# Fitting a nanobody to 4a-hydroxytetrahydrobiopterin dehydratase

The nanobody covers a surface of bacterial 4a-hydroxytetrahydrobiopterin dehydratase where helices, a strand and both ends of the chain come together, mixing hydrophobic and charged side chains. Every structure and change in binding described here comes from computation, not experiment.

Target sequence: MWKEEDNRLKRTFKFNDFQEAFAFMTRVAFLAESHNHHPNWSNVYNTVIIELTTHDTGNLITEKDRKLAAAIDAI

Starting nanobody: QVQLVESGGGLVQAGGSLRLSCAASGITFSDYRMAWYRQDPGKQRALVARIGIYGYTDYDDSVKGRFTISRDNAKNTVHLQMNSLKPEDTAVYYCNAVRYDLPRPYWGQGTQVTVSS

In silico complex, binder last:
Amino acid sequence: MWKEEDNRLKRTFKFNDFQEAFAFMTRVAFLAESHNHHPNWSNVYNTVIIELTTHDTGNLITEKDRKLAAAIDAI
Amino acid sequence: QVQLVESGGGLVQAGGSLRLSCAASGITFSDYRMAWYRQDPGKQRALVARIGIYGYTDYDDSVKGRFTISRDNAKNTVHLQMNSLKPEDTAVYYCNAVRYDLPRPYWGQGTQVTVSS
Repeated sequence: MWKEEDNRLKRTFKFNDFQEAFAFMTRVAFLAESHNHHPNWSNVYNTVIIELTTHDTGNLITEKDRKLAAAIDAI
Repeated sequence: QVQLVESGGGLVQAGGSLRLSCAASGITFSDYRMAWYRQDPGKQRALVARIGIYGYTDYDDSVKGRFTISRDNAKNTVHLQMNSLKPEDTAVYYCNAVRYDLPRPYWGQGTQVTVSS
């Protein structure tokens, strides 16, 4: 579930190991490129943190953020 | 032809357990994020639990710690282990399959879970 926090959508994903986390991140990368909308994210071992916001609106949550979040939720 | 067929629903006493199963055919199962939704009369379907293709899981807060979603890619099945059932868990439960790069979700026909006091 994505949280709305500080004008961004934030979600933490936890996997069984690094391989699963990295494979997930690779699929997110393809989605981000196809949406022309890229996350601020980090990964430590099996944990991926994703934050979505739209910088050219002054860092507000927009439909681009919501569409990418929905696509990520389908992975 | 894509089919999702739920089973394992029924009538159970409060505090009891049920295990729901969903058998999938007509898809490459390992490519699909799977989920269980519930529907109360007159309401929209609500997410109960989901499991991604890389094994992450999400739960609605009301079921966290009581329900466990799992998948078996070799058998093309997803399961929902429902423990410590409450009357509030009474609903029709639906299996859902989504592939992140395709627009069409698939749904099962639903299985009734009824929890009596």

Residues are numbered sequentially along each chain, not by an antibody scheme.

## Trial 1: G52D

What happens when G52D puts an acidic side chain into the binder's CDR2 loop?

The variant is expected to be a far weaker binder than the starting design and is dropped. G52 only grazes target I75, and the aspartate variant cannot be placed reliably. There may be no room here for a side chain, particularly a charged one.

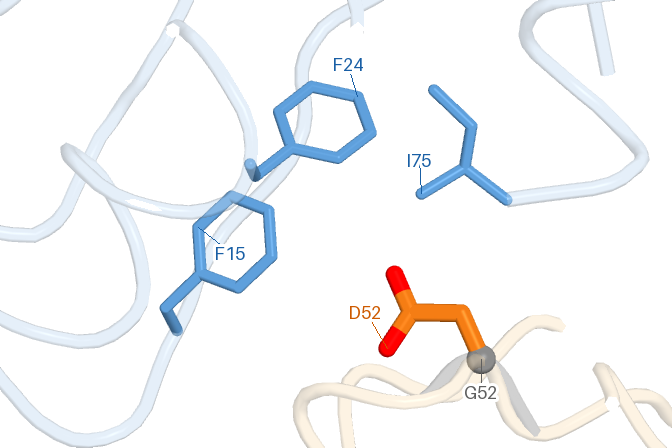
G52D is overlaid on the earlier pose, with the old residue gray, the new one orange, and target F15, F24 and I75 blue. Each close-up shows one of several predicted models, with close polar atoms joined by dashes; a bond that most other predictions lack is treated as absent in the text.

## Trial 2: Y54I

How does the binder fare with Y54I, which trades a CDR2 ring for a branched side chain?

It underperforms in silico, so Y54 stays. The tyrosine nestles among target F15, A23, F24, R27 and I75 and hydrogen-bonds to R27. No dependable complex emerges with isoleucine, which probably cannot fill the same space and has no hydroxyl to offer.

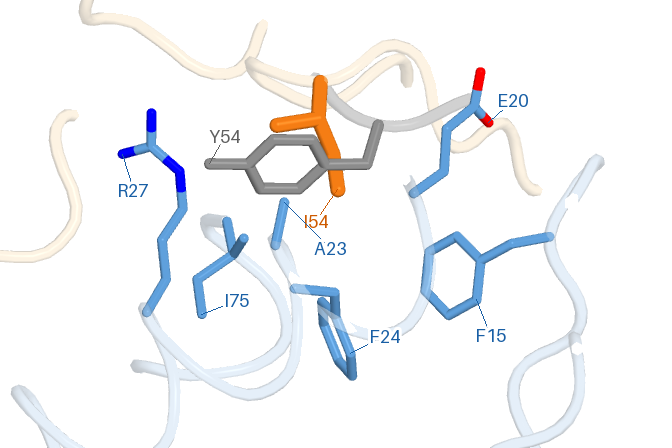
Y54I is shown with target F15, E20, A23, F24, R27 and I75.

## Trial 3: R33W

What does R33W, in the binder's CDR1, do?

The mutation is expected to make a much weaker binder and is discarded. R33 lies against target A74 and I75 at the end of the chain. The variant's position is uncertain, but a broad, rigid ring may fit poorly where slender arginine sits.

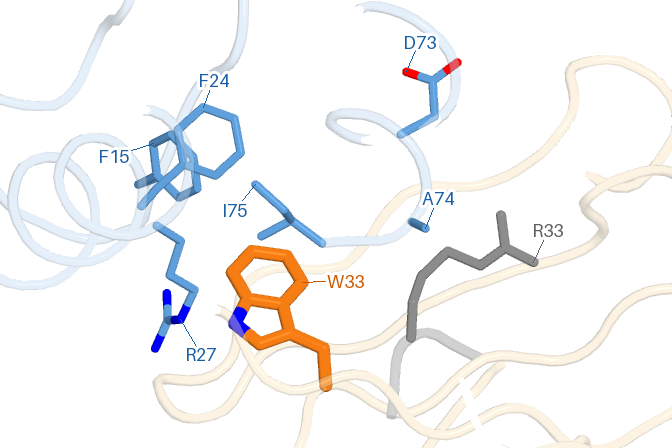
R33W appears with target residues including D73, A74 and I75.

## Trial 4: R99K

Does R99K, which keeps a positive charge in the binder's CDR3, make a difference?

The variant performs about the same in silico and is not kept. Either residue only brushes target A74. Elsewhere, binder Y100 gains contact with target A71 but loses its packing and hydrogen bond with R27, and binder Y54 loses contact with target I75. These shifts apparently have little net effect.

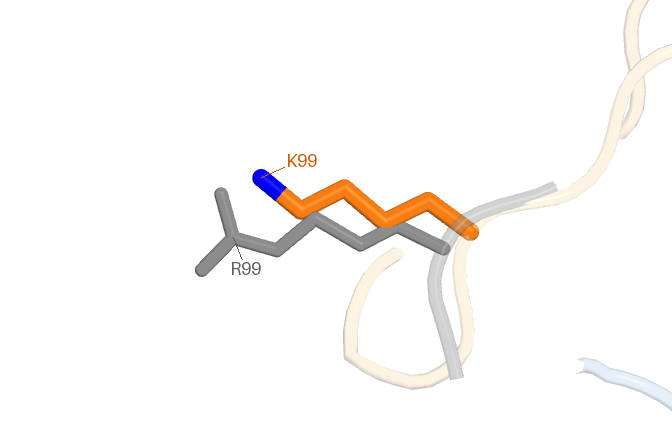
R99K is shown with no target residue near enough to draw.

## Trial 5: R99W

What about R99W at the same position?

A weaker binder is expected, and R99 remains. The variant has no trustworthy placement, and arginine's faint contact with target A74 does not explain the decline.

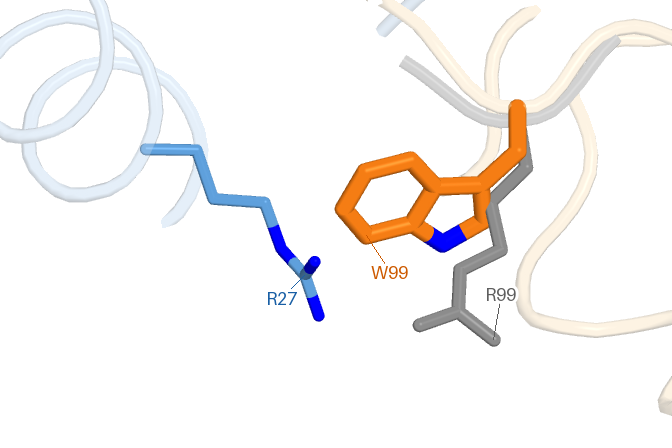
R99W is overlaid on the earlier pose, with target R27.

## Trial 6: Y59L

How does Y59L, in the binder's CDR2, affect the design?

Predicted binding is essentially unchanged, so Y59 stays. Tyrosine just reaches target M1, while leucine makes no lasting contact, suggesting that this position contributes little.

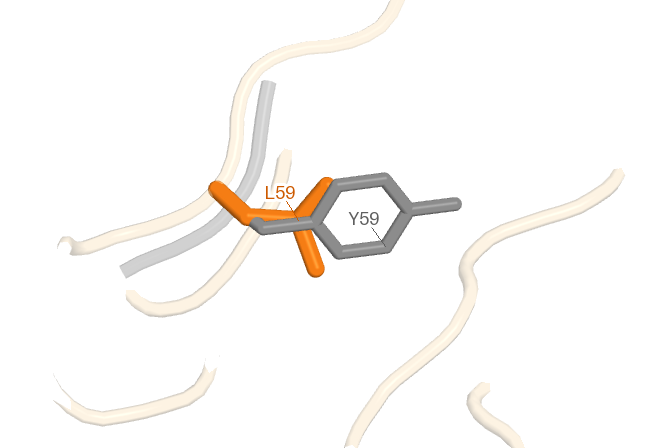
Y59L appears with no target residue close enough to include.

## Trial 7: I53W

What follows when I53W enlarges a hydrophobic side chain in CDR2?

The variant underperforms in silico and is set aside. Binder I53 rests against target R27 and I75. Tryptophan may be too bulky for that spot, although the variant's complex is too uncertain to confirm this.

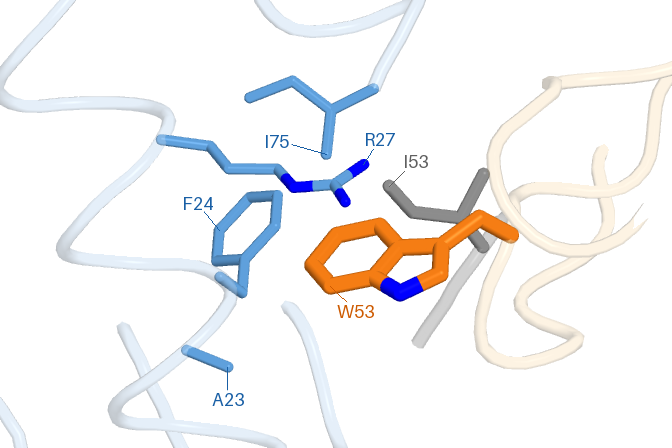
I53W is shown with target A23, F24, R27 and I75.

## Trial 8: R50I

What is the effect of R50I, which removes a positive charge from CDR2?

The variant is expected to bind about as well as before and is not adopted. Binder R50 forms a salt bridge with target D73 but also sits near the positive target R11. Isoleucine makes no steady contact, and binder Y56 loses its hydrogen bond to the target D73 backbone. The lost attraction and the relieved repulsion may roughly cancel.

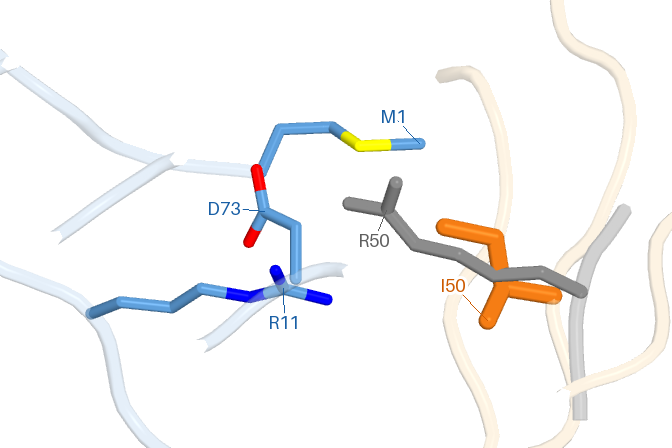
R50I is drawn with target M1, R11 and D73.

## Trial 9: I53P and Y56G

How do the CDR2 mutations I53P and Y56G fare together?

The pair underperforms badly in silico, and neither is kept. Beforehand, binder I53 contacts target R27 and I75, while binder Y56 lies against target F13 and F15 and hydrogen-bonds to the D73 backbone. Afterward, no clear binding arrangement is predicted. Lost packing or an altered loop shape could be responsible, and the two mutations cannot be judged separately.

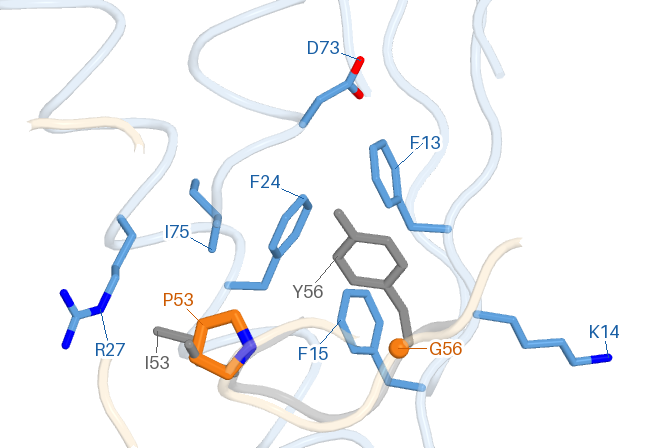
I53P and Y56G are overlaid on the earlier pose, with target residues including F13, F15, R27, D73 and I75.

## Trial 10: Y56H

What happens when Y56H places a smaller, polar ring in CDR2?

The variant is expected to be a far stronger binder and becomes the best design so far. Histidine keeps the contacts with target F13 and F15, adds F24 and I75, and hydrogen-bonds to the backbone of I75 instead of D73. The compact ring seems to settle more fully into this hydrophobic patch while still finding a polar partner.

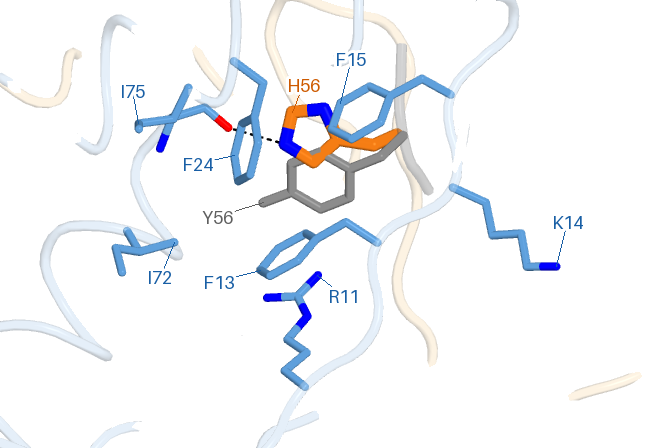
Y56H is shown with target residues including F13, F15, F24 and I75.

## Trial 11: H56D and Y100F

With Y56H carried forward, what do H56D in CDR2 and Y100F in CDR3 do?

A much weaker binder is expected, so both are dropped. The variant cannot be positioned with confidence. Aspartate replaces the ring that meets target F13, F15, F24 and I75, and phenylalanine lacks the hydroxyl of binder Y100, which hydrogen-bonds to target R27. A charge in the hydrophobic patch is a plausible cause, but neither mutation is tested alone.

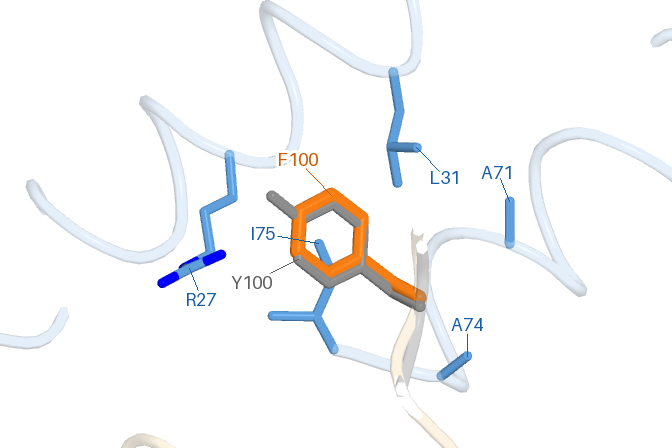
Y100F appears with target R27, L31, A71, A74 and I75.

## Trial 12: H56F and V98H

How does H56F in CDR2, combined with V98H in CDR3, compare with the best design so far?

It underperforms by a wide margin in silico and is discarded. Binder F56 touches target F13 and F15 but loses F24 and I75, including the backbone hydrogen bond. Binder H98 loses valine's light touch on target A74.

Elsewhere, binder I53 and Y54 gain hydrogen bonds to the target backbone at I75 and F24, respectively. Binder R33 loses its hydrogen bond to the target D73 backbone and its contact with I75, and binder L47 parts from target M1. The result fits a preference for histidine at 56, though V98H may share the blame.

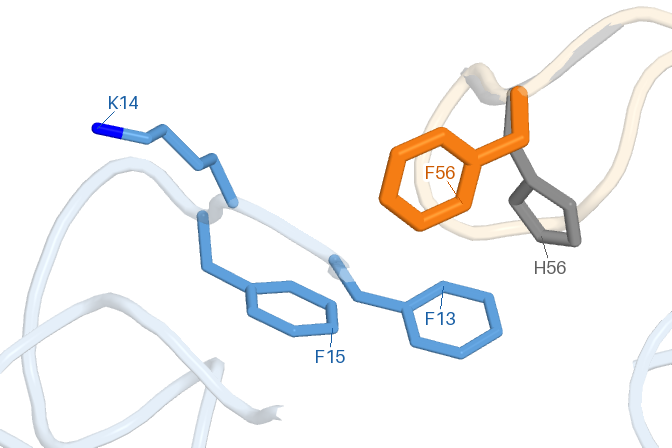
H56F is shown with the old binder overlaid on the new pose, beside target F13, K14 and F15.

## Trial 13: D58W

What comes of D58W, which swaps a CDR2 acid for a large aromatic residue?

The variant is expected to be a far weaker binder, and D58 stays. Aspartate forms a salt bridge with target R11 and a hydrogen bond to the M1 backbone. Tryptophan cannot supply that charge pairing, which may be why no convincing complex emerges.

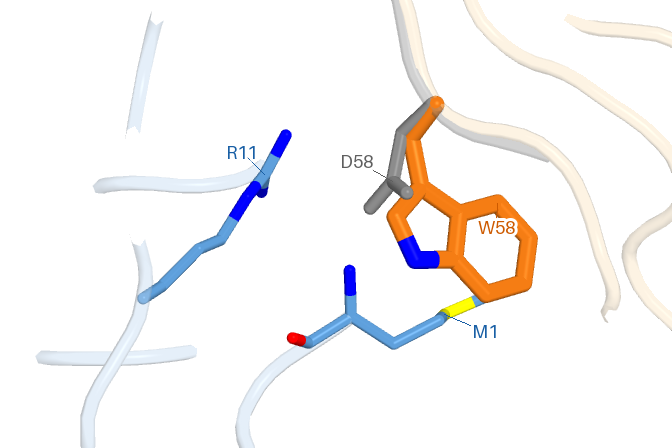
D58W is overlaid on the earlier pose, with target M1 and R11.

## Trial 14: R33K

How does the charge-preserving CDR1 mutation R33K fare?

It underperforms sharply in silico and is not kept. In the best design so far, binder R33 hydrogen-bonds to the target D73 backbone and leans on A74 and I75. With lysine, the placement is unresolved. Since tryptophan also fares poorly, arginine's reach and flat, hydrogen-bonding tip probably matter beyond charge or bulk alone.

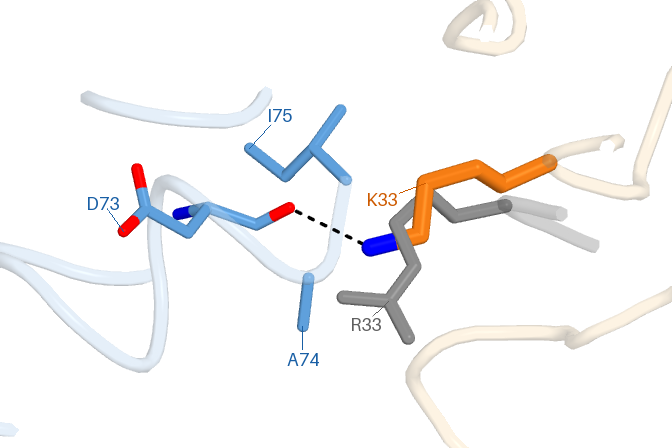
R33K is drawn with target D73, A74 and I75.

## Trial 15: Y54W

What does a larger ring, introduced by Y54W, do in CDR2?

A much weaker binder is expected, so Y54 remains. Tryptophan keeps tyrosine's neighbors and adds target E20, but loses the hydrogen bond to R27. Binder I53 also loses its contact with target R27, and binder Y100 and R33 lose their hydrogen bonds to target R27 and D73, respectively. The extra bulk appears to unsettle the surrounding interface.

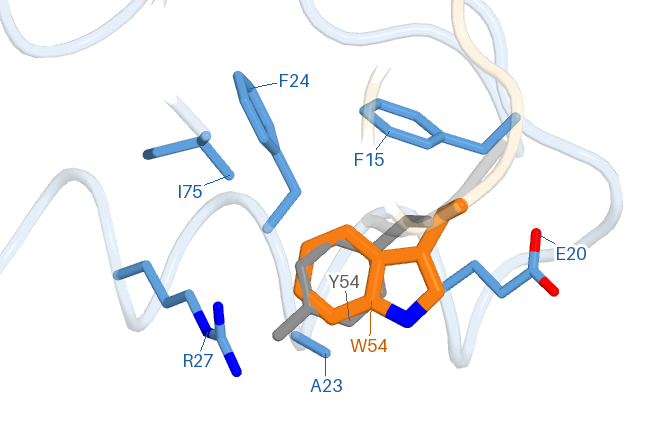
Y54W appears with target F15, E20, A23, F24, R27 and I75.

## Trial 16: R33L and Y100P

What happens with R33L in CDR1 and Y100P in CDR3?

The variant greatly underperforms in silico and is dropped. It has no reliable placement. Both replaced side chains supply packing and a hydrogen bond, binder R33 to the target D73 backbone and binder Y100 to target R27. Earlier trials make the loss of R33 a suspect, but proline could also distort CDR3.

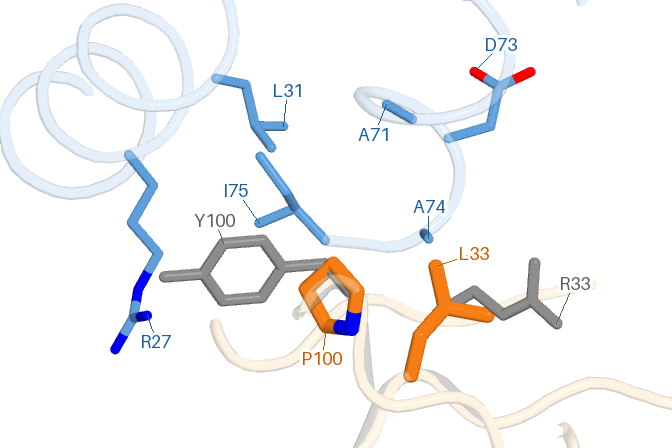
R33L and Y100P are overlaid on the earlier pose, with target R27, L31, A71, D73, A74 and I75.

## Trial 17: R50P and G55R

How does the design respond to R50P and G55R, both in CDR2?

The variant outperforms the best design so far in silico, and both mutations are carried forward. Binder P50 only skims target M1, giving up both the salt bridge to D73 and the like-charge pairing with R11. Binder R55 lightly touches target N16 and E20, where glycine has no steady contact. Binder D58 loses its packing against target R11 but keeps the salt bridge.

Moving a positive charge away from target R11 and toward the acidic E20 may help, but neither mutation can be credited alone.

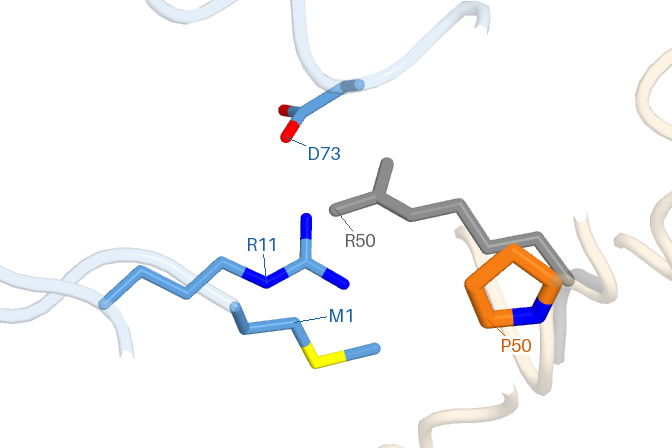
R50P is shown with target M1, R11 and D73.

## Trial 18: Y100V

What is the effect of Y100V, which shrinks a CDR3 side chain?

The variant is expected to be a stronger binder and becomes the best design so far. Valine keeps contact with target L31 and A74 and gains A71, while giving up I75 and R27, including the hydrogen bond. A compact hydrophobic residue may suit this helical surface of leucine and alanines, and the hydrogen bond seems dispensable.

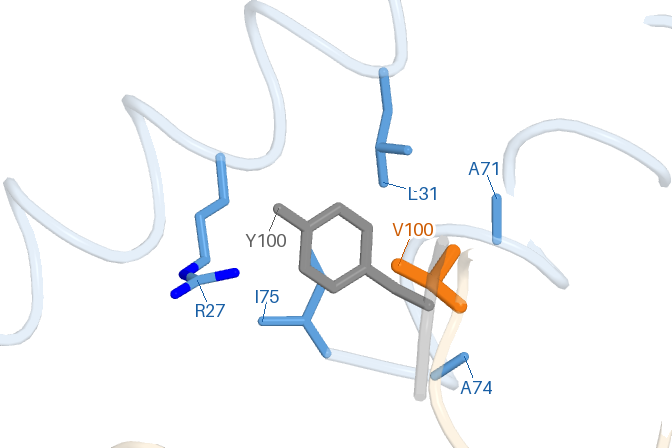
Y100V is drawn with target R27, L31, A71, A74 and I75.

## Trial 19: Y59M

What does Y59M, which puts a flexible side chain in CDR2, change?

The variant comes out about level in silico and is not adopted. Methionine, like tyrosine, only grazes target M1. A salt bridge appears between binder D61 and target K3, without a clear predicted benefit.

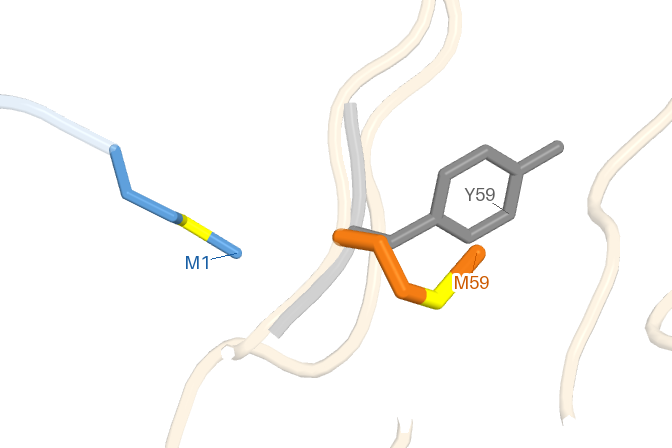
Y59M is shown with target M1.

## What this target wants from a binder

The best design overall comes from trial 18 and carries R50P, G55R, Y56H and Y100V. It is expected to be a far stronger binder than the starting design, and its interface is predicted with moderate confidence.

Final nanobody: QVQLVESGGGLVQAGGSLRLSCAASGITFSDYRMAWYRQDPGKQRALVAPIGIYRHTDYDDSVKGRFTISRDNAKNTVHLQMNSLKPEDTAVYYCNAVRVDLPRPYWGQGTQVTVSS

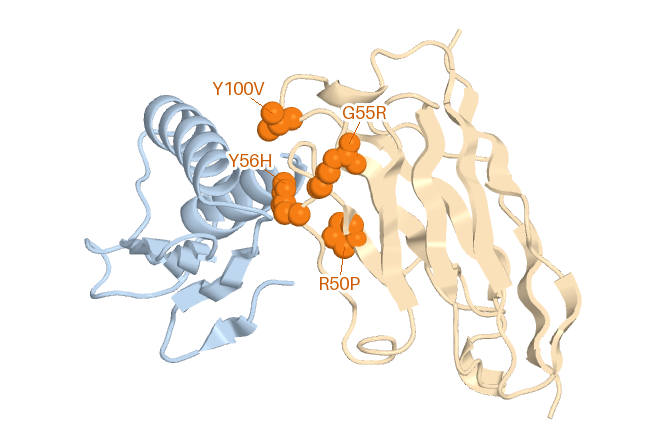
The final complex shows the target in pale blue and the binder in pale orange, with side chains that differ from the start as orange spheres.

The predictions favor an interface centered on CDR2 and the hydrophobic patch around target F13, F15, F24 and I75. Histidine at binder position 56 gives the clearest gain, combining ring packing with a hydrogen bond to the target I75 backbone. At binder position 54, tyrosine hydrogen-bonds to target R27 and is preferred to both isoleucine and tryptophan. Next to it, the predictions favor keeping binder G52 and I53.

Around this center, they favor arginine at binder position 33 against the target's C-terminal residues, aspartate at 58 opposite target R11, and compact valine at 100 against target L31, A71 and A74. Binder V98 and framework L47 add contacts with target A74 and M1, respectively. Binder P50 and R55 are supported only as a pair, while position 59 tolerates leucine or methionine.

The predictions argue against tryptophan at binder positions 33, 53, 54, 58 and 99, against aspartate at 52, and against treating lysine as a substitute for R33.